Client: The target is the PHR domain-containing protein from Folsomia candida, and the binder is a 65-residue minibinder. Here are the two sequences.
Target: MNNGILKLKDKERTFSRGTVKKDAFRGFGGVTHRIRMKVNRRIGLTRLGFLGPHEANGYYEVTIVIETVPDWRIVLDHKKIGVYAKKGEMFYIEFDGVFTLEANKYYSIGFMLNGPKTGVLELKNWRSVIQVEDNSTVFYFLLGSRQLAELKYVLLDK
Starting design: MSIEVLREFMRDFKFFMKTMTREELEESLENLEDILDHIDDDSPDNREVKSIMRDIIEIVRERLR

Predicted starting complex, target first:
Amino acid sequence: MNNGILKLKDKERTFSRGTVKKDAFRGFGGVTHRIRMKVNRRIGLTRLGFLGPHEANGYYEVTIVIETVPDWRIVLDHKKIGVYAKKGEMFYIEFDGVFTLEANKYYSIGFMLNGPKTGVLELKNWRSVIQVEDNSTVFYFLLGSRQLAELKYVLLDK
Amino acid sequence: MSIEVLREFMRDFKFFMKTMTREELEESLENLEDILDHIDDDSPDNREVKSIMRDIIEIVRERLR
């Protein structure tokens, strides 16, 4: 086993975009939903966390597309990933290893969740725009979708 | 969070909204309105933030027209 992957799992961090809005649910299938963001450090995404089904257990066919912006160059494209999720529980899409985001470069994280309606994020403060983590890591969001509740990541420089 | 950071956001948002889909703009508008509704008017800084947020909201609404 490459020791780099094992050490990265020990250093995994979680960025949370907000909390679940009470008594709200929405479909995120049919079209690609997007969040545009940058981070001030070079990071490796390990997992994307989504809010799960609102009313009952469900099955999702998930498509993920990550693009650099504004040039719209596709840098990751994962289609039709099947995921079973329990009512009220988050589910995750894991990357094979890590997916690198370069510092201060804007990306669009696109997703399509074909399946039952999910919970919805409650985004009522500055955390949906700019969030400081660990005193030195800053995520900048250009708003967008009320899904993709968590980014799990590791720091790649130092 | 400083007003300068919010102005940087506004500049970037206005640039990138040119290629946002209708769905992105609609969900972004929901976010902006929720944030605006939860900022108190109890300081000069908060009043300036709300003013900037209203400007962004109007730009998004015009684009969605």
């Amino acid at each position: 086993m490459n020791n780099g992957i094992l050490k990265l799992k020990d250093k995994e961090r979680t960025f949370s975009r907000g909390t679940v809005k009470k008594d709200a649910f929405r479909g995120f299938g049919g079209v690609t939903h997007r969040i545009r963001m940058k981070v001030n450090r070079r990071i490796g995404l390990t997992r994307l966390g989504f809010l799960g089904p609102h009313e009952a257990n469900g099955y999702y066919e998930v498509t993920i597309v990550i693009e650099t912006v504004p040039d719209w160059r596709i840098v990751l494209d994962h289609k039709k990933i099947g995921v079973y999720a329990k009512k009220g529980e988050m589910f995750y899409i894991e990357f094979d290893g890590v997916f690198t985001l370069e510092a201060n470069k804007y990306y669009s994280i696109g997703f399509m969740l074909n399946g039952p309606k999910t919970g919805v994020l409650e985004l009522k403060n500055w955390r949906s725009v700019i969030q400081v983590e660990d005193n030195s890591t800053v995520f900048y969001f250009l708003l967008g979708s009320r899904q993709l509740a968590e980014l799990k990541y590791v720091l790649l420089d130092k | 969070m400083s007003i300068e950071v919010l102005r940087e956001f506004m500049r970037d948002f206005k640039f990138f909204m040119k290629t946002m889909t209708r769905e992105e703009l609609e969900e972004s508008l929901e976010n902006l309105e929720d944030i605006l509704d939860h900022i108190d008017d109890d300081s000069p800084d908060n009043r300036e933030v709300k003013s900037i947020m209203r400007d962004i909201i109007e730009i998004v609404r015009e684009r969605l027209r």
How does the starting design sit?

Consultant: Everything here is computed: the complexes are predicted structures, and each design is judged on how its predicted interface scores, not on a measurement. In the model, helices 1 and 2 of the binder do most of the work. Helix 1 lays Phe9, Phe13 and Phe16 against a greasy patch that includes the target's Leu142 and Leu143. Helix 2 brings acids, Glu24, Glu27, Glu30 and Asp34, to the target's Arg26, Arg36 and Arg146. Helix 3 hardly takes part.

Client: Round one is Thr19Val, at the end of helix 1. How does that substitution fare?

Consultant: It scores level with the starting design, which stays the running best. Thr19 hydrogen-bonds to the target's Arg36 through both backbone and side chain, and packs against Trp72. Val19 keeps only the Trp72 packing. Perhaps that greasy contact offsets the lost polar ones.

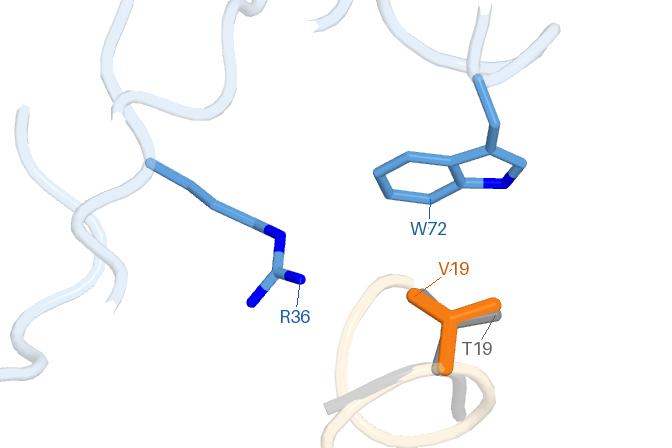
Close-up of Thr19Val, with the old side chain in gray, the new one in orange and the target's Arg36 and Trp72 in blue. Each close-up shows one of several predicted models, with close polar atoms joined by dashes; a bond that most other predictions lack is treated as absent in the text.

Client: Round two combines Glu8Tyr/Phe9Trp on helix 1 with Glu24Leu/Glu27Met on helix 2. What happens?

Consultant: The group scores far below the running best and is dropped. Glu8 has no steady contact to lose, but Phe9 packs on the target's Val129, Leu142 and Leu143, Glu24 pairs with Arg36, and Glu27 pairs with Arg26. With all four changed, the model no longer places the binder reliably. Removing two acids that face arginines probably hurts, though the round cannot say which substitution matters most.

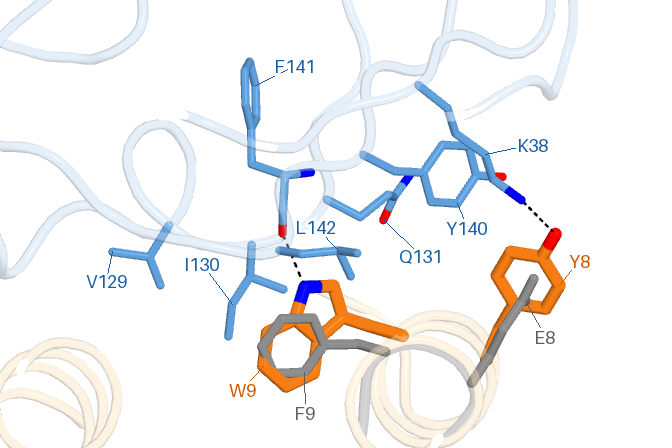
Close-up of Phe9Trp and Glu8Tyr, with the target's Lys38, Val129, Ile130, Gln131, Tyr140, Phe141 and Leu142.

Client: Round three is Phe13Met, in the middle of helix 1. Does a flexible greasy side chain serve there?

Consultant: It scores far below the running best, so Phe13 stays. Phe13 packs on the target's Leu142 and Leu143, while Met13 only grazes Leu142. Neighboring Asp12 gains a salt bridge with the target's Lys38, but that doesn't rescue the score. The likely reason is that this spot needs the breadth of an aromatic ring.

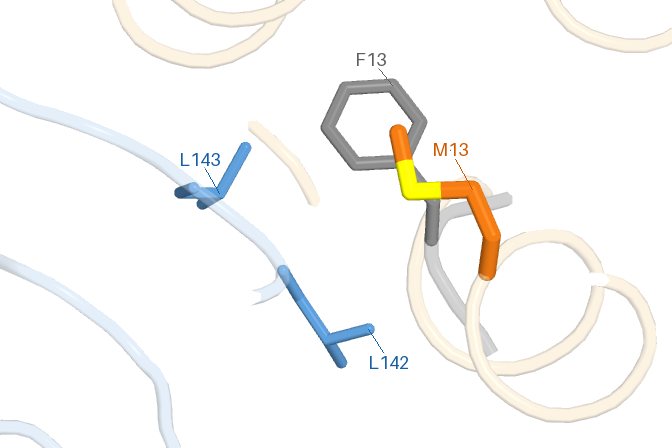
Close-up of Phe13Met, with the target's Leu142 and Leu143.

Client: Round four is Leu6Ala/Phe15Met on helix 1 with Glu24Ile/Ser28Arg on helix 2. Where does it land?

Consultant: Far below the running best, which is unchanged. Leu6 packs on the target's Trp126, and Ala6 is too short to do so. Phe15 loses its place on Pro70. Ile24 gives up the salt bridge with Arg36 and packs on Leu143 instead. Arg28 still packs on Leu143, but its hydrogen bonds move from the backbone of Gly144 to that of Phe141 and Leu142. Lost greasy surface and a lost charge pair may both contribute; the round cannot separate them.

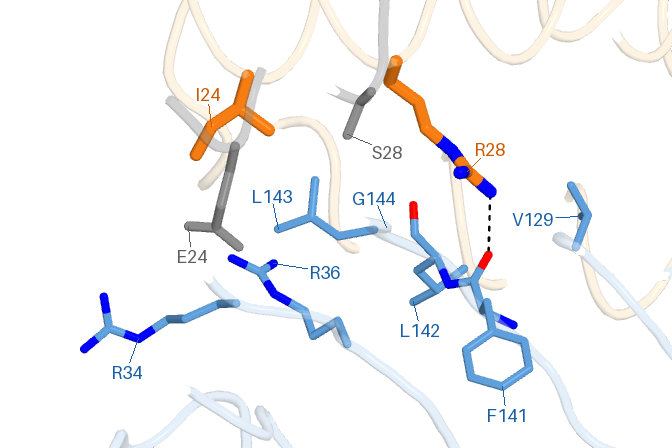
Close-up of Ser28Arg and Glu24Ile, with the target's Arg34, Arg36, Val129, Phe141, Leu142, Leu143 and Gly144.

Client: Round five is Asp34Asn, toward the end of helix 2. It removes a charge and barely alters size. What is the effect?

Consultant: It scores below the running best and is not kept. Asp34 forms a salt bridge with the target's Arg146. Asn34 hydrogen-bonds to the backbone of Leu123 instead, and Glu30's backbone hydrogen bond to Arg146 disappears. The loss of negative charge beside an arginine is the likely cause.

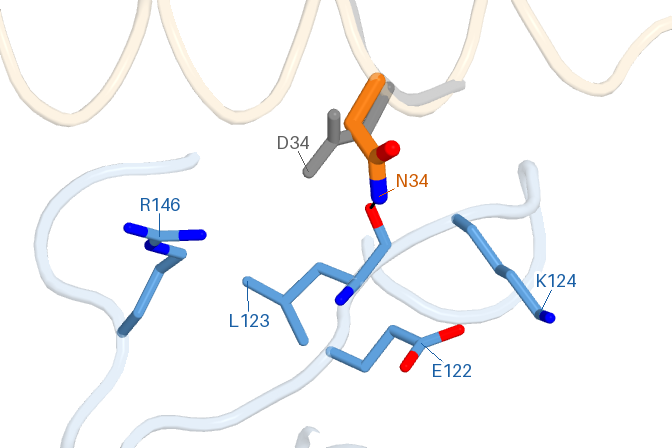
Close-up of Asp34Asn, with the target's Glu122, Leu123, Lys124 and Arg146.

Client: Round six is Phe16Arg, on helix 1. How does the interface take it?

Consultant: It scores far below the running best, so Phe16 remains. Phe16 packs on the target's Val69, Pro70, Tyr106 and Leu142, and its backbone hydrogen-bonds to Arg36. With Arg16 the predicted placement becomes unreliable. A positive charge is probably a poor fit for a greasy pocket with an arginine nearby.

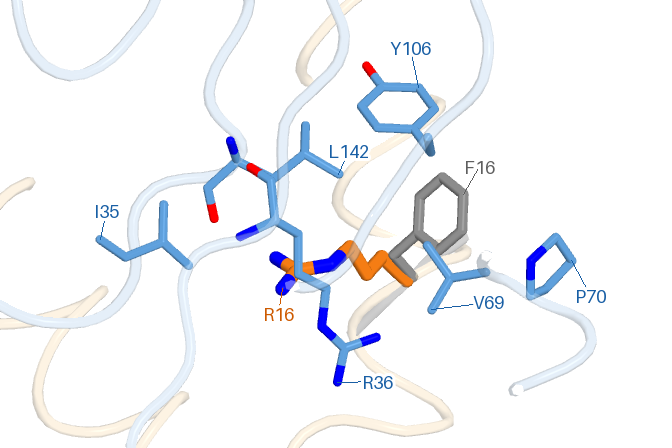
Close-up of Phe16Arg, laid onto the earlier design's pose, with the target's Ile35, Arg36, Val69, Pro70, Tyr106 and Leu142.

Client: Round seven is Glu8Lys on helix 1, Glu24Ile/Asp34Asn on helix 2 and Val49Ala on helix 3. What is the result?

Consultant: This group scores far below the running best and is set aside. Glu8 has no steady partner and Val49 only brushes the target's Trp126, but Glu24 and Asp34 hold salt bridges with Arg36 and Arg146. The model loses confidence in the whole arrangement. Three acids disappear at once, which plausibly weakens the attraction to a basic surface, though no single substitution can be blamed.

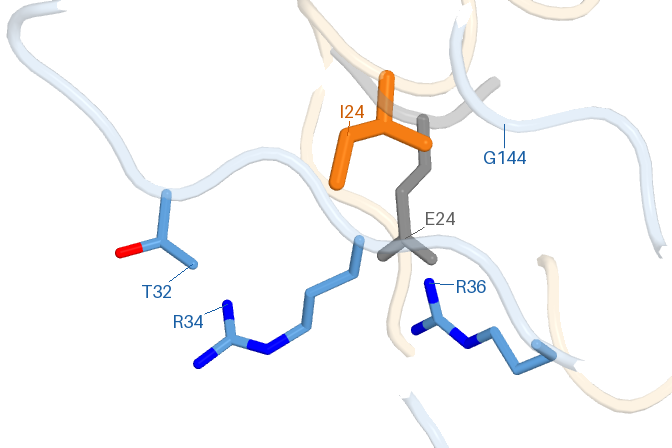
Close-up of Glu24Ile, with the target's Thr32, Arg34, Arg36 and Gly144.

Client: Round eight is Ile35Glu, near the end of helix 2. The target has a lysine there, so does an acid help?

Consultant: It scores far below the running best, and Ile35 is retained. Ile35 packs on the target's Lys124 and Asn125. Glu35 touches Lys124 and Trp126 and hydrogen-bonds to Ser128 and the backbone of Trp126, so it actually has more contacts. Elsewhere, Phe13 loses Leu142 and Thr19 loses Trp72. My inference is that the site prefers a greasy side chain to a charged one; the new local contacts alone would not predict the drop.

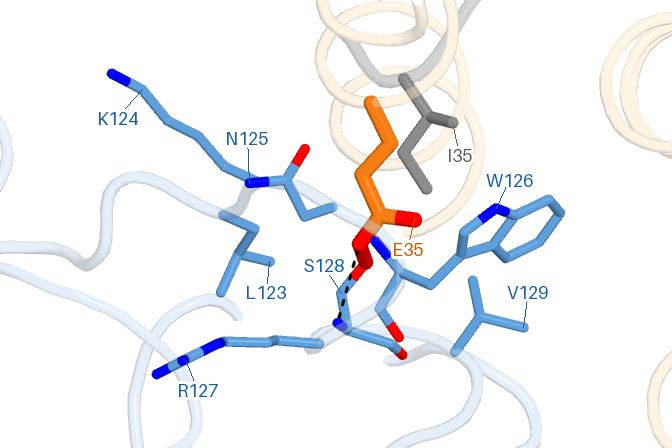
Close-up of Ile35Glu, with the target's Leu123, Lys124, Asn125, Trp126, Arg127, Ser128 and Val129.

Client: Round nine returns to position 34 with Asp34Gln, longer than Asn but also neutral. How does it compare?

Consultant: It scores below the running best, so Asp34 stays. The salt bridge with the target's Arg146 is gone, and Gln34 makes only glancing contact with Lys21, Leu123, Lys124 and Arg146. Glu30's backbone hydrogen bond to Arg146 is lost again. Two neutral side chains of different length both fall short, which suggests that charge matters here.

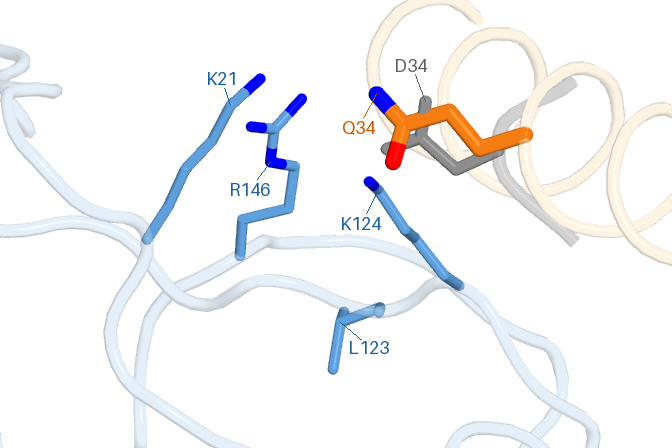
Close-up of Asp34Gln, with the target's Lys21, Leu123, Lys124 and Arg146.

Client: Round ten is Phe16Leu on helix 1 with Glu24Pro/Glu27Arg/Asp34Glu on helix 2. What do the predictions say?

Consultant: Far below the running best, which does not move. Phe16's packing around the target's Pro70 and Tyr106, Glu24's pairing with Arg36 and Glu27's with Arg26 all lose a dependable prediction. Proline tends to disrupt a helix, and Arg27 would put like charge near Arg26, so either could do harm. Asp34Glu keeps its acid, but its own effect is hidden in the group.

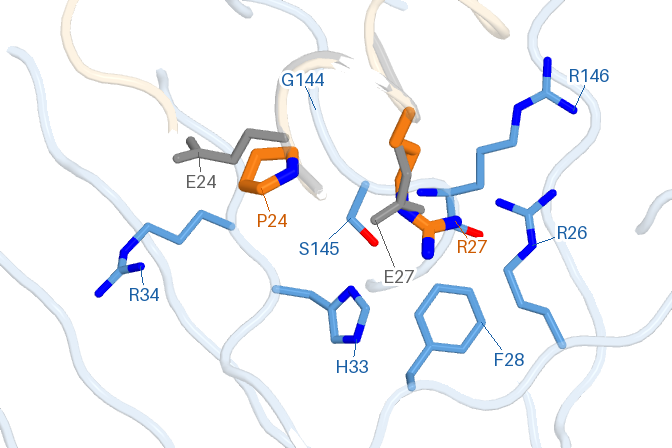
Close-up of Glu27Arg and Glu24Pro, laid onto the earlier design's pose, with the target's Arg26, Phe28, His33, Arg34, Gly144, Ser145 and Arg146.

Client: Round eleven is Phe16Val/Thr19Val on helix 1 and Glu24Ala/Asn31Met on helix 2. Does it hold together?

Consultant: No, it scores far below the running best and goes no further. Before the change, Phe16 fills the greasy patch, Glu24 pairs with the target's Arg36, and Asn31 packs on Leu123 and Leu143. Afterward none of these has a trustworthy position. Thr19Val alone scored level, so the trouble probably lies with the other three or their combination; Val16 is much smaller than Phe16, and Ala24 has no charge.

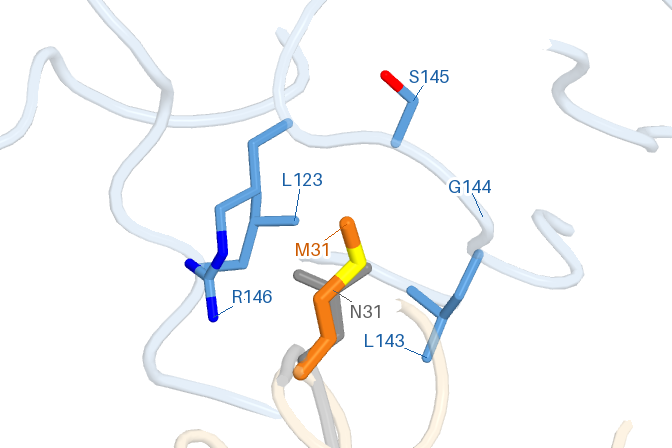
Close-up of Asn31Met, with the target's Leu123, Leu143, Gly144, Ser145 and Arg146.

Client: Round twelve isolates that helix 2 position with Asn31Phe. Is a large aromatic welcome beside two leucines?

Consultant: It scores far below the running best, so Asn31 stays. Asn31 packs on the target's Leu123 and Leu143, but with Phe31 the model cannot settle the binder's position. The likeliest reason is size: the ring may be too bulky for the space.

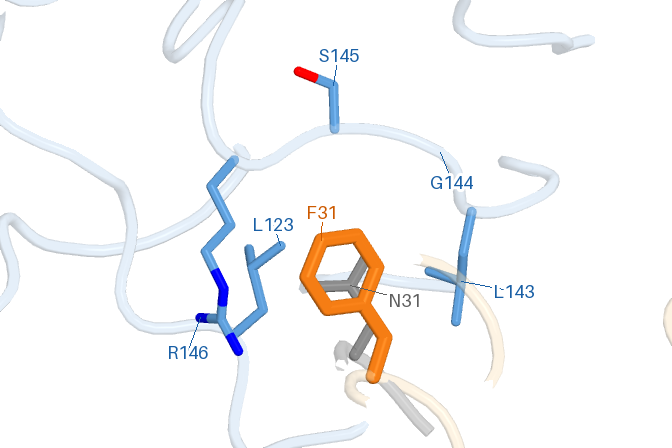
Close-up of Asn31Phe, with the target's Leu123, Leu143, Gly144, Ser145 and Arg146.

Client: Round thirteen is Glu23His, near the start of helix 2. What changes?

Consultant: It scores above the running best and replaces it. Glu23 packs only on the target's Val31. His23 keeps that contact, packs on His33 as well and hydrogen-bonds to it. Glu27 loses its hydrogen bond to the backbone of Arg146, a cost that is evidently covered. A side chain both aromatic and polar seems to suit this spot.

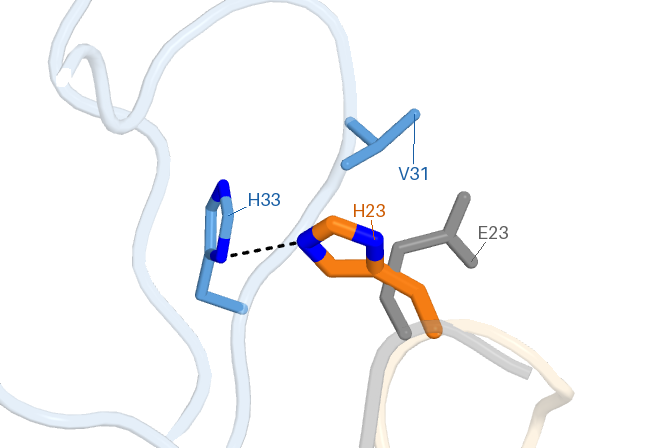
Close-up of Glu23His, with the target's Val31 and His33.

Client: With His23 carried forward, round fourteen is Ser28Asp, midway along helix 2. How does it do?

Consultant: It scores above the running best and becomes the new one. Ser28 hydrogen-bonds to the backbone of the target's Gly144, and Asp28 does the same. Ile35 gains Leu143, while Phe13 loses Leu142 and Asn31 loses Leu143. These contacts do not explain the gain; added negative charge on a generally basic surface is a possible reason.

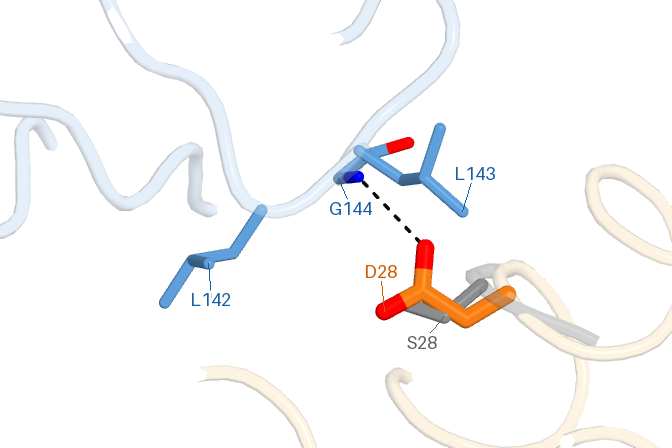
Close-up of Ser28Asp, with the target's Leu142, Leu143 and Gly144.

Client: Now His23 and Asp28 are both in place. Round fifteen is Met20Leu, in the loop between helices 1 and 2. Does it matter?

Consultant: It scores below the running best, so Met20 is kept. Both side chains pack on the target's Arg36. Around them, Glu24 switches its salt bridge from Arg36 to Arg34, and Ile35 loses Leu143. Those shifts accompany the drop without clearly explaining it.

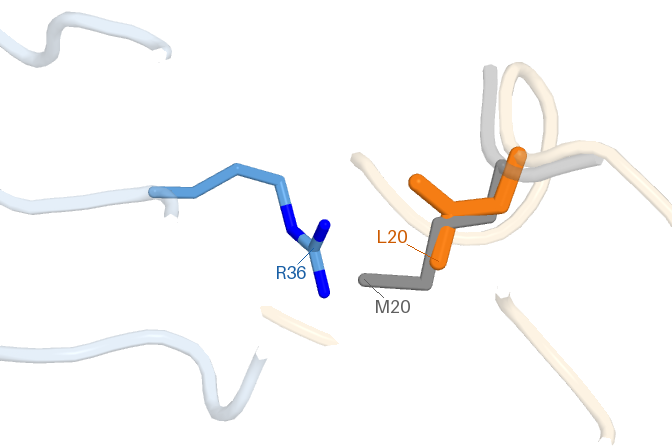
Close-up of Met20Leu, with the target's Arg36.

Client: Round sixteen is Ser2Asp, at the very start of helix 1. Does an acid find a partner?

Consultant: It scores level with the running best, which stays as it was, with Ser2. The acid does find a partner: Ser2 just touches the target's Trp126, whereas Asp2 packs on it and forms a salt bridge with Arg127. Why this brings no gain is not evident from the contacts.

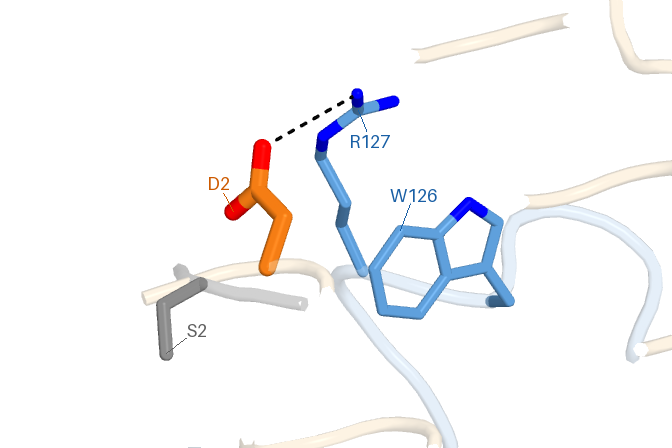
Close-up of Ser2Asp, with the target's Trp126 and Arg127.

Client: Round seventeen puts Ser2Asp back in, alongside Phe13Tyr on helix 1 and Asn31Thr/Ile35Leu on helix 2. What is the verdict?

Consultant: The group scores above the running best and takes over. Asp2 again pairs with the target's Arg127. Tyr13 packs on Leu142 and Leu143, where Phe13 was by now only skimming Leu142. Thr31 keeps Leu123 and the hydrogen bond to Arg146 but drops the one to Gly144's backbone. Leu35 holds Lys124 and Trp126, adds Asn125 and gives up Leu143. Each replacement at 13, 31 and 35 broadly keeps the earlier character, which may be why they are tolerated. Since Ser2Asp alone was level, the gain likely involves the others, but which ones is unknown.

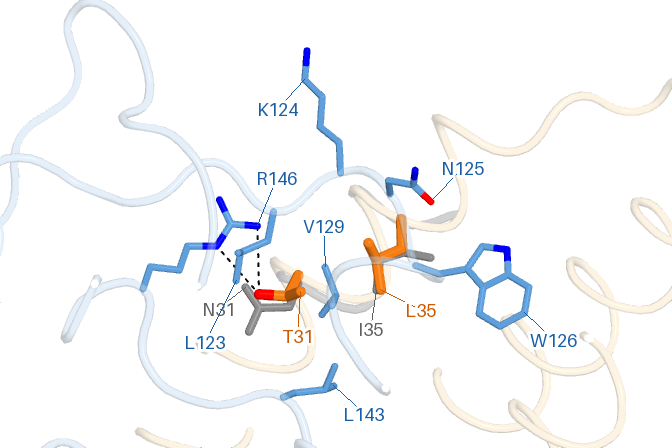
Close-up of Ile35Leu and Asn31Thr, with the target's Leu123, Lys124, Asn125, Trp126, Val129, Leu143 and Arg146.

Client: Round eighteen is Asp2Gln, made on that new running best. Is the charge at position 2 needed?

Consultant: It scores level with the running best, so Asp2 stays. Gln2 packs on the target's Trp126 and Arg127 and replaces the salt bridge with a hydrogen bond to Arg127. A polar side chain without charge apparently serves about as well here.

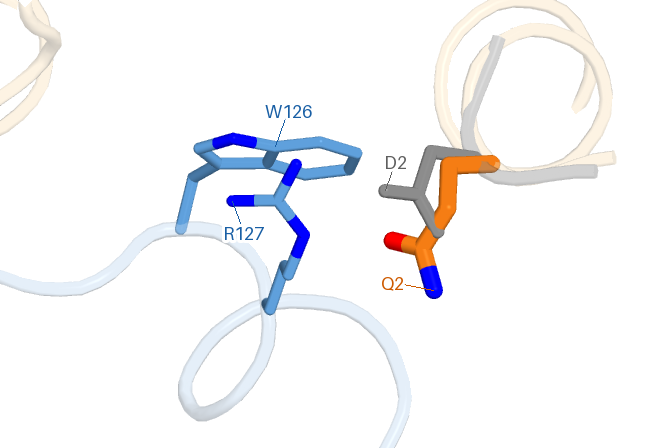
Close-up of Asp2Gln, with the target's Trp126 and Arg127.

Client: So which design finishes as the overall best?

Consultant: The one from round seventeen, carrying Ser2Asp/Phe13Tyr/Glu23His/Ser28Asp/Asn31Thr/Ile35Leu. It scores far above the starting design, and its predicted interface is confident.
Final design: MDIEVLREFMRDYKFFMKTMTRHELEEDLETLEDLLDHIDDDSPDNREVKSIMRDIIEIVRERLR

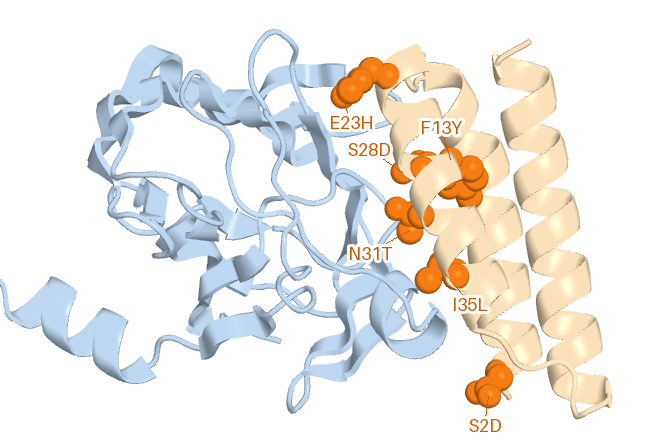
The whole final complex, with the target in pale blue, the binder in pale orange and the side chains that differ from the start as orange spheres.

Client: What, then, does this target want from a binder?

Consultant: The predictions favor a greasy, largely aromatic face on helix 1 and an acidic helix 2. At position 16, keep Phe against the target's Val69, Pro70, Tyr106 and Leu142: Arg alone falls far, and Leu and Val fall within groups. At 13, an aromatic is favored over Met, with Tyr succeeding as part of a group. Leu6, Phe9 and Phe15 also supply greasy contact, but their replacements were never tested alone.

On helix 2, position 34 favors Asp facing Arg146, since neutral Asn and Gln both score lower. Glu24 and Glu27 face arginines too, and every group that removes them fails, though none isolates them. His at 23 and Asp at 28 each help on their own. Position 31 seems to want something small and polar, Asn or Thr, and not Phe. Position 35 favors Ile or Leu over Glu, even with a lysine beside it.

Some positions are forgiving: 2 accepts Ser, Asp or Gln, and 19 accepts Val in the starting design. Met20 is better left alone, for reasons the contacts do not reveal. Above all, the predictions advise against charge in the greasy patch, bulk at position 31 and the loss of acids that face the target's arginines.